# Fitting a nanobody to the strands of a Bacillaceae protein

The surface this nanobody covered was a patch of neighbouring strands and nearby loops on Group-specific protein, from Bacillaceae. Strands like these can offer a binder both side chains to lean on and backbone groups to hydrogen bond with. All structures and outcomes here were computed, not measured in an experiment.

The target: MKKFTQLALTGAIVLGGLGMGAVADLPMVPGGQIQKAAAASAYGVSVNTTKANWTNSEGVHVMFKNDNSYEVKLVGQLQYLENGSWVNKGQSYEPYALPKEYFGYSLNPIGTDGTYRYRTAVYKVDSRAETFQGYVYTSNFYVK

The starting nanobody: EVQLVESGGGLVQAGGSLRLSCVASGITSSIDQLAWYRQPPGNERDWVATIFGDFIRYADSVKGRFTVSRDNAKNTLYLQMNSLEPEDTATYYCWDGDDRIWGQGTLVTVSS

The predicted pose of the binder on its target:
């Protein structure tokens, strides 16, 4: 068989079951005593936003570090805390990260105030397949 | 299309300093994310420092010795390298994180 199977990701992705993402309660606070709301890190990948508090008119900066010696695919999904549950909130991006790459991008402005996180599905990339490893999550961030 | 040109590399003795520059041209919109990487001879490319908006971060190996800055009016990224060590010998690359484009590189050689 010569076909490569490419997984299609939707807004509510349940691939591989349990996520291994660490979810920090509070973001890092620049310049002061840092609460240990460290960036979630697993599968050689870490993710966080560049700050905790955002206005509803600015784009949210998300940073990724791929500490692996291999390429990863990063399928991100913005999530909103609604009535005690996390729900998908529209924005999703699927960039690749080369070995040892540290990069970020801006989400479009989030027009609705609230508590958010950015969930990222991590895939190991090799010549044969993109293999799901698990989820990593930013610390919660706040839009007002 | 965006192009990045590094300059300021050269030969310097251990303990010395150099300032690298990276001039961006062909910009159609502002560049918000810029970084320095380096590739030591015979080794993989390593991340050095990033500016993304107000967010600035350094690799542990250069923290306290290197300072990254930018001049938005000149579309120029700088790397001030102090207390240079032989292990800092590498080709240094500027990277545009928004367009994911590399510069040509500038060689830094630190002699003992």
């Amino acid at each position: 068989m010569k076909k490569f199977t490419q997984l299609a990701l939707t807004g509510a992705i349940v691939l591989g079951g349990l996520g291994m993402g660490a979810v920090a309660d509070l973001p890092m606070v620049p310049g002061g005593q840092i609460q240990k709301a460290a960036a979630a890190s697993a599968y050689g990948v870490s993710v966080n936003t560049t700050k905790a508090n955002w206005t509803n008119s600015e784009g949210v900066h998300v940073m990724f570090k791929n500490d692996n010696s291999y390429e990863v695919k990063l399928v991100g999904q913005l999530q909103y805390l609604e009535n005690g549950s996390w729900v998908n909130k529209g924005q999703s991006y699927e960039p690749y990260a080369l070995p040892k790459e540290y990069f970020g991008y801006s989400l479009n402005p989030i027009g609705t105030d609230g508590t958010y996180r950015y969930r990222t599905a991590v895939y190991k990339v090799d010549s044969r397949a993109e293999t799901f490893q698990g989820y990593v999550y930013t610390s919660n961030f706040y839009v007002k | 299309e965006v192009q990045l040109v590094e300059s300021g590399g050269g030969l310097v003795q251990a303990g010395g300093s150099l300032r690298l520059s990276c001039v961006a041209s062909g910009i159609t919109s502002s560049i918000d994310q810029l970084a320095w990487y380096r590739q030591p001879p015979g080794n993989e490319r390593d991340w050095v420092a990033t500016i993304f908006g107000d967010f600035i971060r350094y690799a542990d190996s250069v923290k306290g010795r290197f300072t990254v800055s930018r001049d938005n009016a000149k579309n120029t990224l700088y790397l001030q390298m102090n207390s240079l060590e032989p292990e800092d010998t590498a080709t240094y690359y500027c990277w545009d994180g928004d367009d994911r484009i590399w510069g040509q590189g500038t060689l830094v050689t630190v002699s003992s």

Residues are numbered sequentially along each chain, not by an antibody scheme. At the start, binder F52 lay against target H61, M63, G104 and Y105. Binder Q33 and Y37 hydrogen bonded to the backbone of target G104 and Y102, respectively, and binder R100 formed a salt bridge with target E101.

## CDR2 and the target's strands

Step 1 was T50->S + G53->L + R57->K + D98->Q, and its predicted affinity came out ahead of the starting design's. In a different pose, binder S50 hydrogen bonded to the backbone of target Y102, while L53, K57 and Q98 rested on target H61, Y102 and Y105, respectively. The old residues had made little or no contact. No single substitution could take the credit, and all four were carried forward.

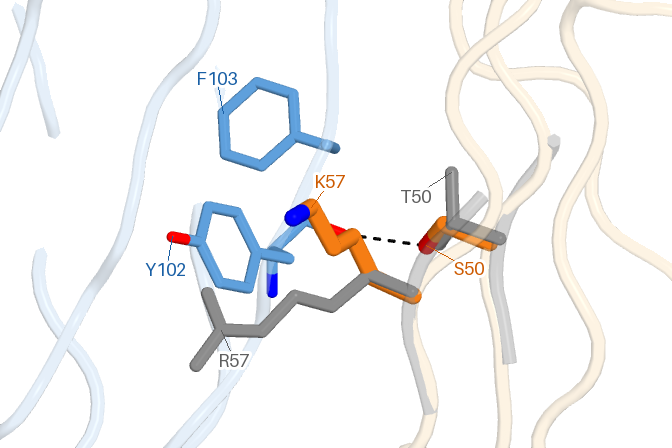
T50->S and R57->K near target Y102 and F103, with old side chains gray, new ones orange and target residues blue. Dashes in these pictures mark polar contacts in a single prediction; the description keeps to bonds found in a majority of the models.

Step 2, K57->M + G97->L, had a strongly unfavorable predicted effect on binding. Binder K57 had lain against target Y102, while G97 had no lasting contact. The variant found no reliable pose, leaving it unclear whether the lost charge or the added bulk was responsible.

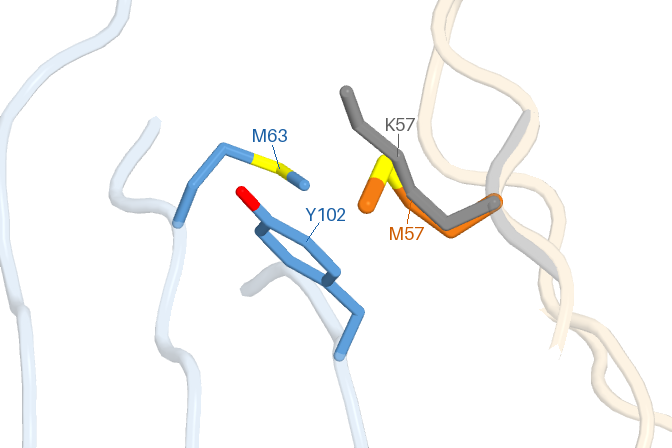
K57->M near target M63 and Y102, laid onto the earlier pose.

The step 3 variant, F52->L + K57->G + G97->N + R100->I, was predicted to bind much less strongly. It could not be placed with confidence. Losing the broad ring of binder F52 and the side chain beside target Y102 plausibly reduced packing, but the effects could not be separated.

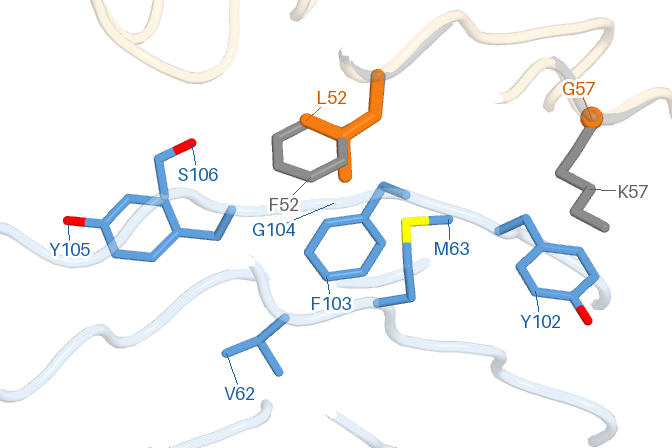
F52->L and K57->G near target M63, Y102 and Y105, laid onto the earlier pose.

## The strand around target F103

In step 4, the expected effect of Q33->S was stronger binding. Since step 1, binder Q33 had only grazed target S106. In a new pose, serine sat against target F103 and hydrogen bonded to the backbone of G104. Its short side chain may have let CDR1 approach the strand more closely. This became the best design so far.

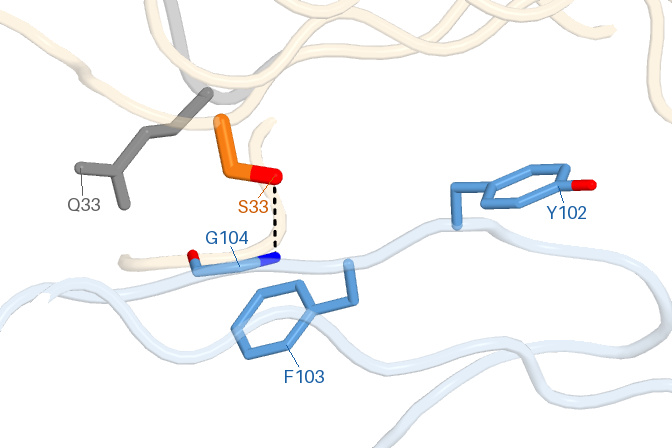
Q33->S beside target Y102, F103 and G104.

As for G97->Y in step 5, the binder was predicted to bind about as well as before. Glycine had only brushed target F103. Tyrosine packed against it, hydrogen bonded to target E101, and used its own backbone to bond to target Y93. But the pose shifted, and binder S33 and S50 lost their packing on target F103 and Y102, respectively. Gains and losses may have cancelled, and the substitution was not kept at this step.

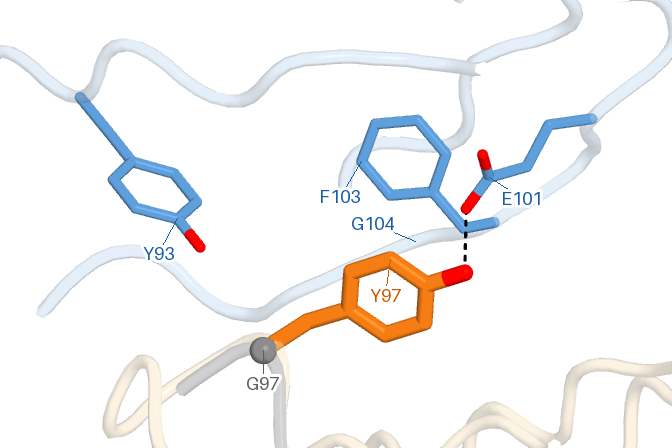
G97->Y among target Y93, E101 and F103.

Step 6 put A35->Y + S50->I + W95->Y + Q98->G in the binder, which sharply weakened modelled binding. No dependable pose emerged. Isoleucine lacks the hydroxyl that S50 had offered the backbone of target Y102, and tyrosine at 35 may have crowded target E101. Binder W95 had also touched target L98 and E101, so there were several suspects.

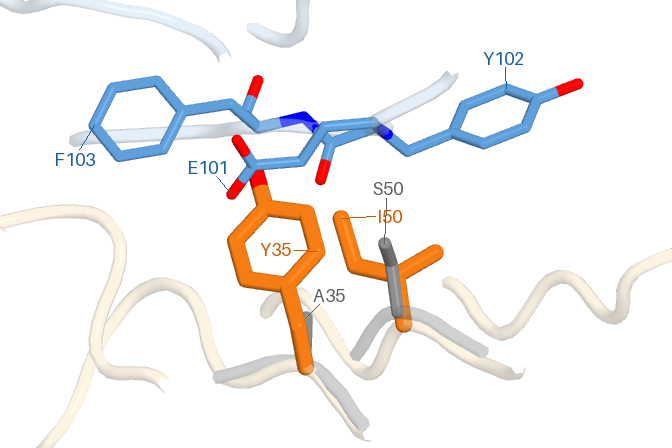
A35->Y and S50->I near target E101, Y102 and F103, laid onto the earlier pose.

Step 7 was F55->I + G97->Y, whose predicted affinity came out ahead of the best design so far. Binder Y97 made the same contacts as in step 5, and binder Y37 again bonded to target E101 as the pose shifted. Binder F55 had touched target T50 and M63, whereas the smaller, still hydrophobic isoleucine kept only M63. Comparison with step 5 suggested that I55 made the difference, at least alongside Y97, though the contacts did not show why. Both were carried forward.

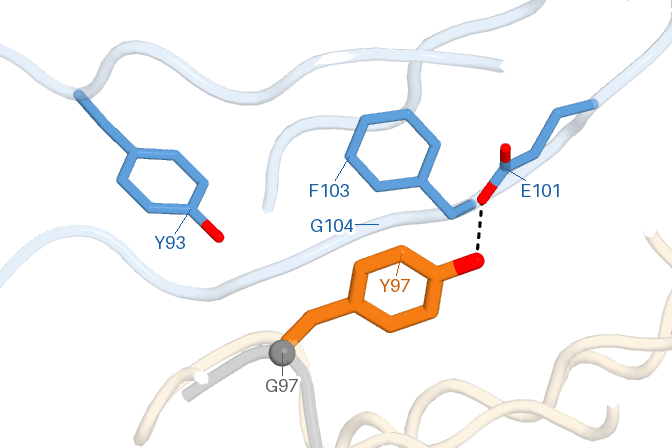
G97->Y beside target Y93, E101 and F103, with the old binder laid onto the new pose.

## CDR3 and the surface near target Y93

For Q98->D + R100->D in step 8, the computed effect on binding was very unfavorable. Binder Q98 had hydrogen bonded to the backbone of target S106, and R100 had rested on target Y93. Short, acidic aspartates would be poor stand-ins for an arginine lying along an aromatic ring or a neutral amide, and the variant had no convincing pose.

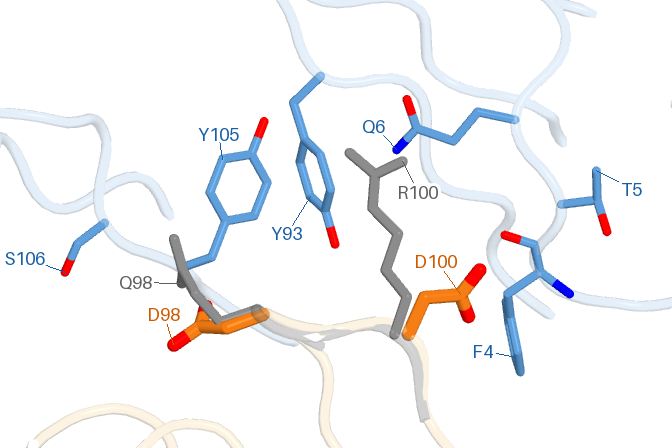
Q98->D and R100->D near target Y93, Y105 and S106, laid onto the earlier pose.

The step 9 variant, Y97->F + Q98->E, was expected to bind far less strongly. Binder F97 still lay on target F103 but lost the hydrogen bonds to target E101 and Y93. Binder E98 touched target K3 instead of S106. As the pose shifted, binder S33 also lost its bond to target G104, so the damage seemed to spread beyond CDR3.

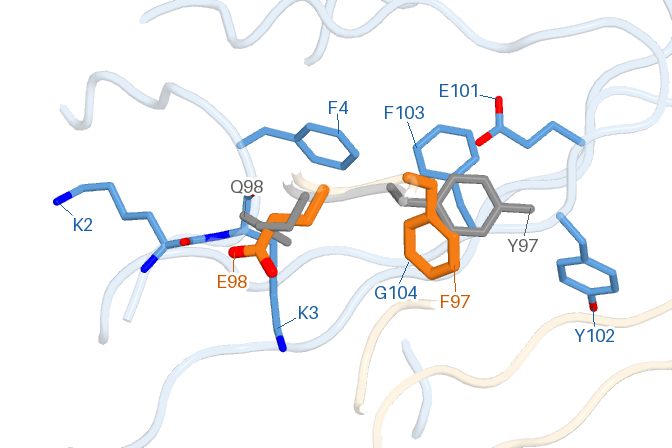
Y97->F and Q98->E with target K3, E101 and F103.

In step 10, the predicted effect of R100->A was much weaker binding. Binder R100 had packed against target Y93, which alanine is probably too short to reach, and no trustworthy pose remained. Arginine's length or positive charge therefore seemed important, even without its original salt bridge.

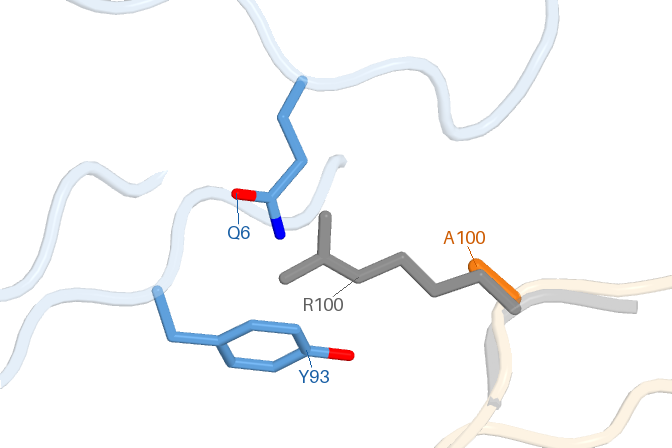
R100->A near target Q6 and Y93, laid onto the earlier pose.

As for S33->F + S50->R + I55->T + Y97->W in step 11, the binder ended up with far worse predicted binding. Its placement was uncertain. Both serines had bonded to the target's backbone, where large side chains might hold the partners apart. Threonine also offered target M63 less hydrophobic surface, and tryptophan lacked the tyrosine hydroxyl.

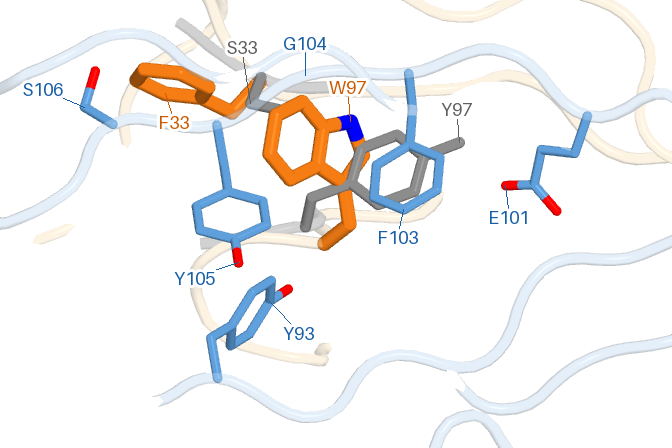
Y97->W and S33->F near target E101, F103 and G104, laid onto the earlier pose.

Step 12 introduced S33->T + F52->L + Y97->W + R100->P, which greatly weakened computed binding. The old residues had all touched the target, from H61 across to Y93, and the variant gave no reliable pose. Losing R100 had already been costly on its own, so this said little about the milder S33->T.

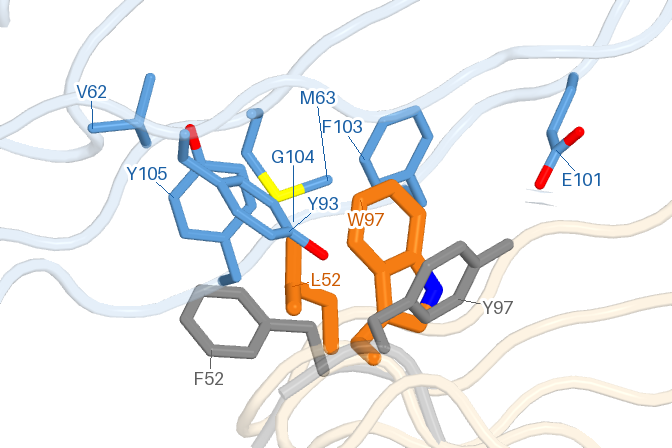
Y97->W and F52->L near target M63, F103 and Y105, laid onto the earlier pose.

Step 13 was Q98->G, and its predicted affinity came out even with the best design so far. The hydrogen bond to the backbone of target S106 disappeared, and glycine only skimmed target Y105. That bond apparently contributed little, which also made Q98->G a less likely culprit in step 6. Q98 stayed.

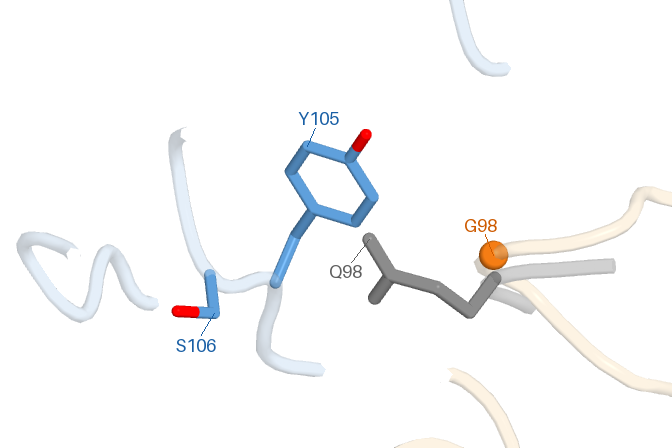
Q98->G beside target Y105 and S106.

In step 14, S50->T + L53->G + Q98->E + R100->E had a strongly unfavorable modelled effect on binding. No credible pose was found. The variant undid the step 1 changes facing target Y102 and H61, and reversed the charge beside target Y93. Any of these could have contributed.

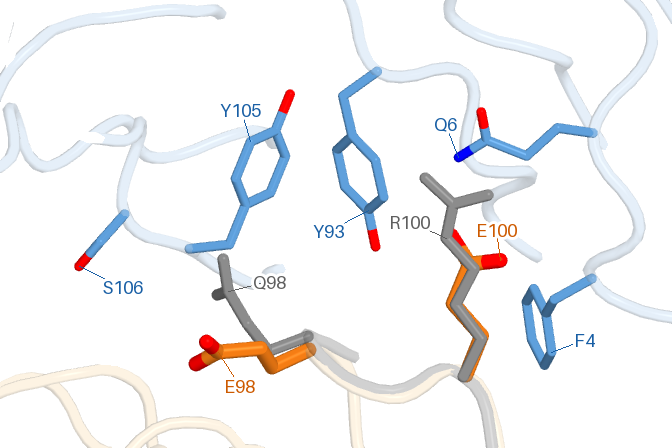
Q98->E and R100->E near target Y93, Y105 and S106, laid onto the earlier pose.

## The aromatic contacts across the strands

The step 15 variant, F52->M, was predicted to bind much less strongly. Binder F52 had spanned target H61, M63, G104 and Y105, and with methionine the binder had no well-defined pose. Hydrophobicity alone seemed insufficient. A flat, rigid ring probably suits the shallow space over a glycine better than a flexible chain does.

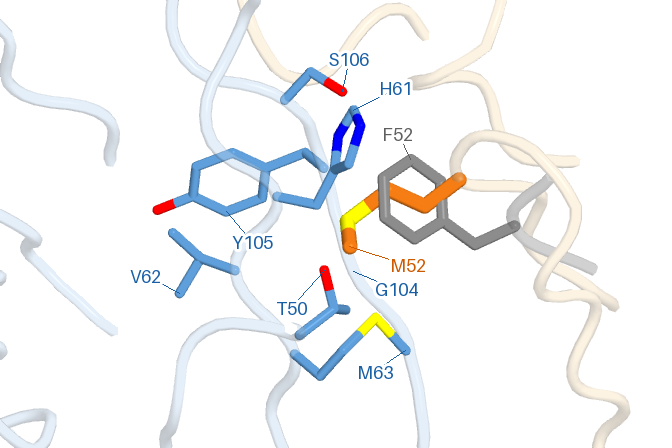
F52->M among target H61, M63, G104 and Y105.

In step 16, the expected effect of S33->Y + F52->M + K57->L + W95->V was far weaker binding. Again the binder could not be placed reliably. It gave up the serine at target G104 and the lysine at target Y102, while W95 had no lasting contact to lose. F52->M alone could have accounted for the result.

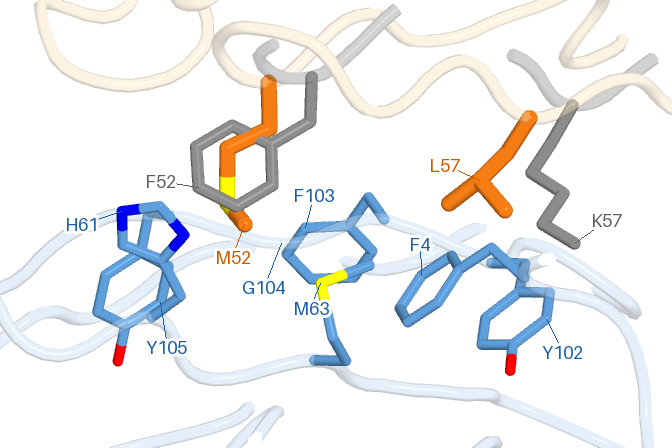
F52->M and K57->L near target M63, Y102 and Y105.

As for Y97->F in step 17, the binder was predicted to bind far worse. The ring stayed on target F103, but its residue no longer bonded to target E101 or Y93. The pose shifted, and binder Y37 and S33 lost their bonds to target E101 and G104, respectively. The tyrosine hydroxyl probably anchored this arrangement. Since glycine had served in earlier designs, a large ring here may pay its way only with that polar group.

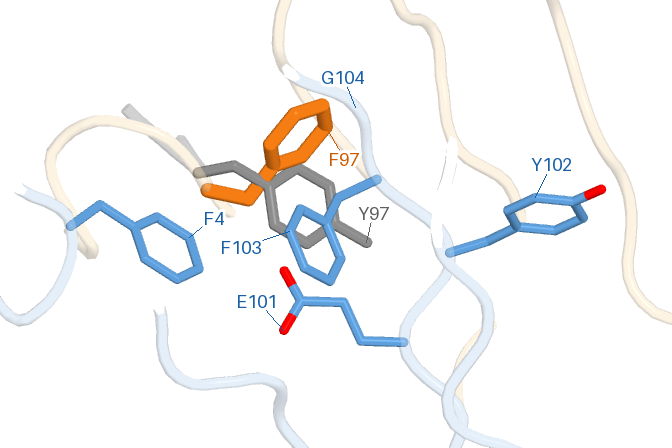
Y97->F beside target E101, F103 and G104, with the old binder laid onto the new pose.

## The whole interface

The best design overall came from step 7. It carried Q33->S + T50->S + G53->L + F55->I + R57->K + G97->Y + D98->Q, had a confidently modelled interface, and was predicted to bind far better than the start.

Its sequence: EVQLVESGGGLVQAGGSLRLSCVASGITSSIDSLAWYRQPPGNERDWVASIFLDIIKYADSVKGRFTVSRDNAKNTLYLQMNSLEPEDTATYYCWDYQDRIWGQGTLVTVSS

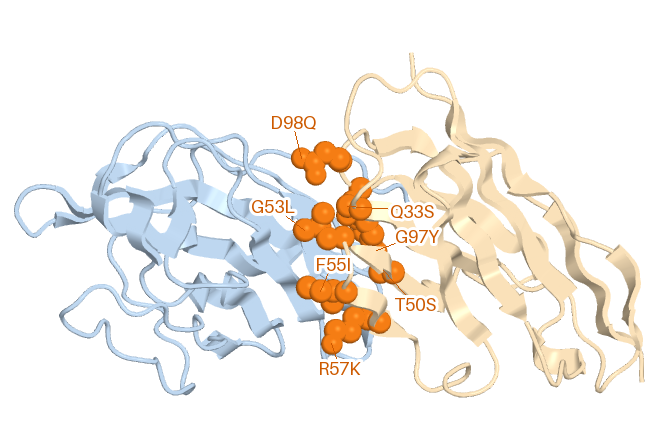
The final complex, with the target pale blue, the binder pale orange and the changed side chains as orange spheres.

The predictions favored an aromatic ring at binder 52 over target H61, M63, G104 and Y105, a tyrosine at 97 reaching target E101 and F103, and an arginine at 100 against target Y93. Single substitutions supported each of these. They also favored a small serine at 33 against the backbone of target G104, and isoleucine at 55 on target M63 when paired with Y97.

Binder S50 and K57 at target Y102, and L53 at target H61, belonged to the favored design but were never tested singly. Framework Y37 and W47 covered the stretch from target L98 to Y102, and binder position 98 tolerated glycine.

The changes to avoid, on these predictions, were replacing the ring at 52 with an aliphatic chain, removing the hydroxyl from Y97, and shortening R100. Bulky residues at 33 or 50 and added acids in CDR3 also fared badly, though only in combination with other substitutions.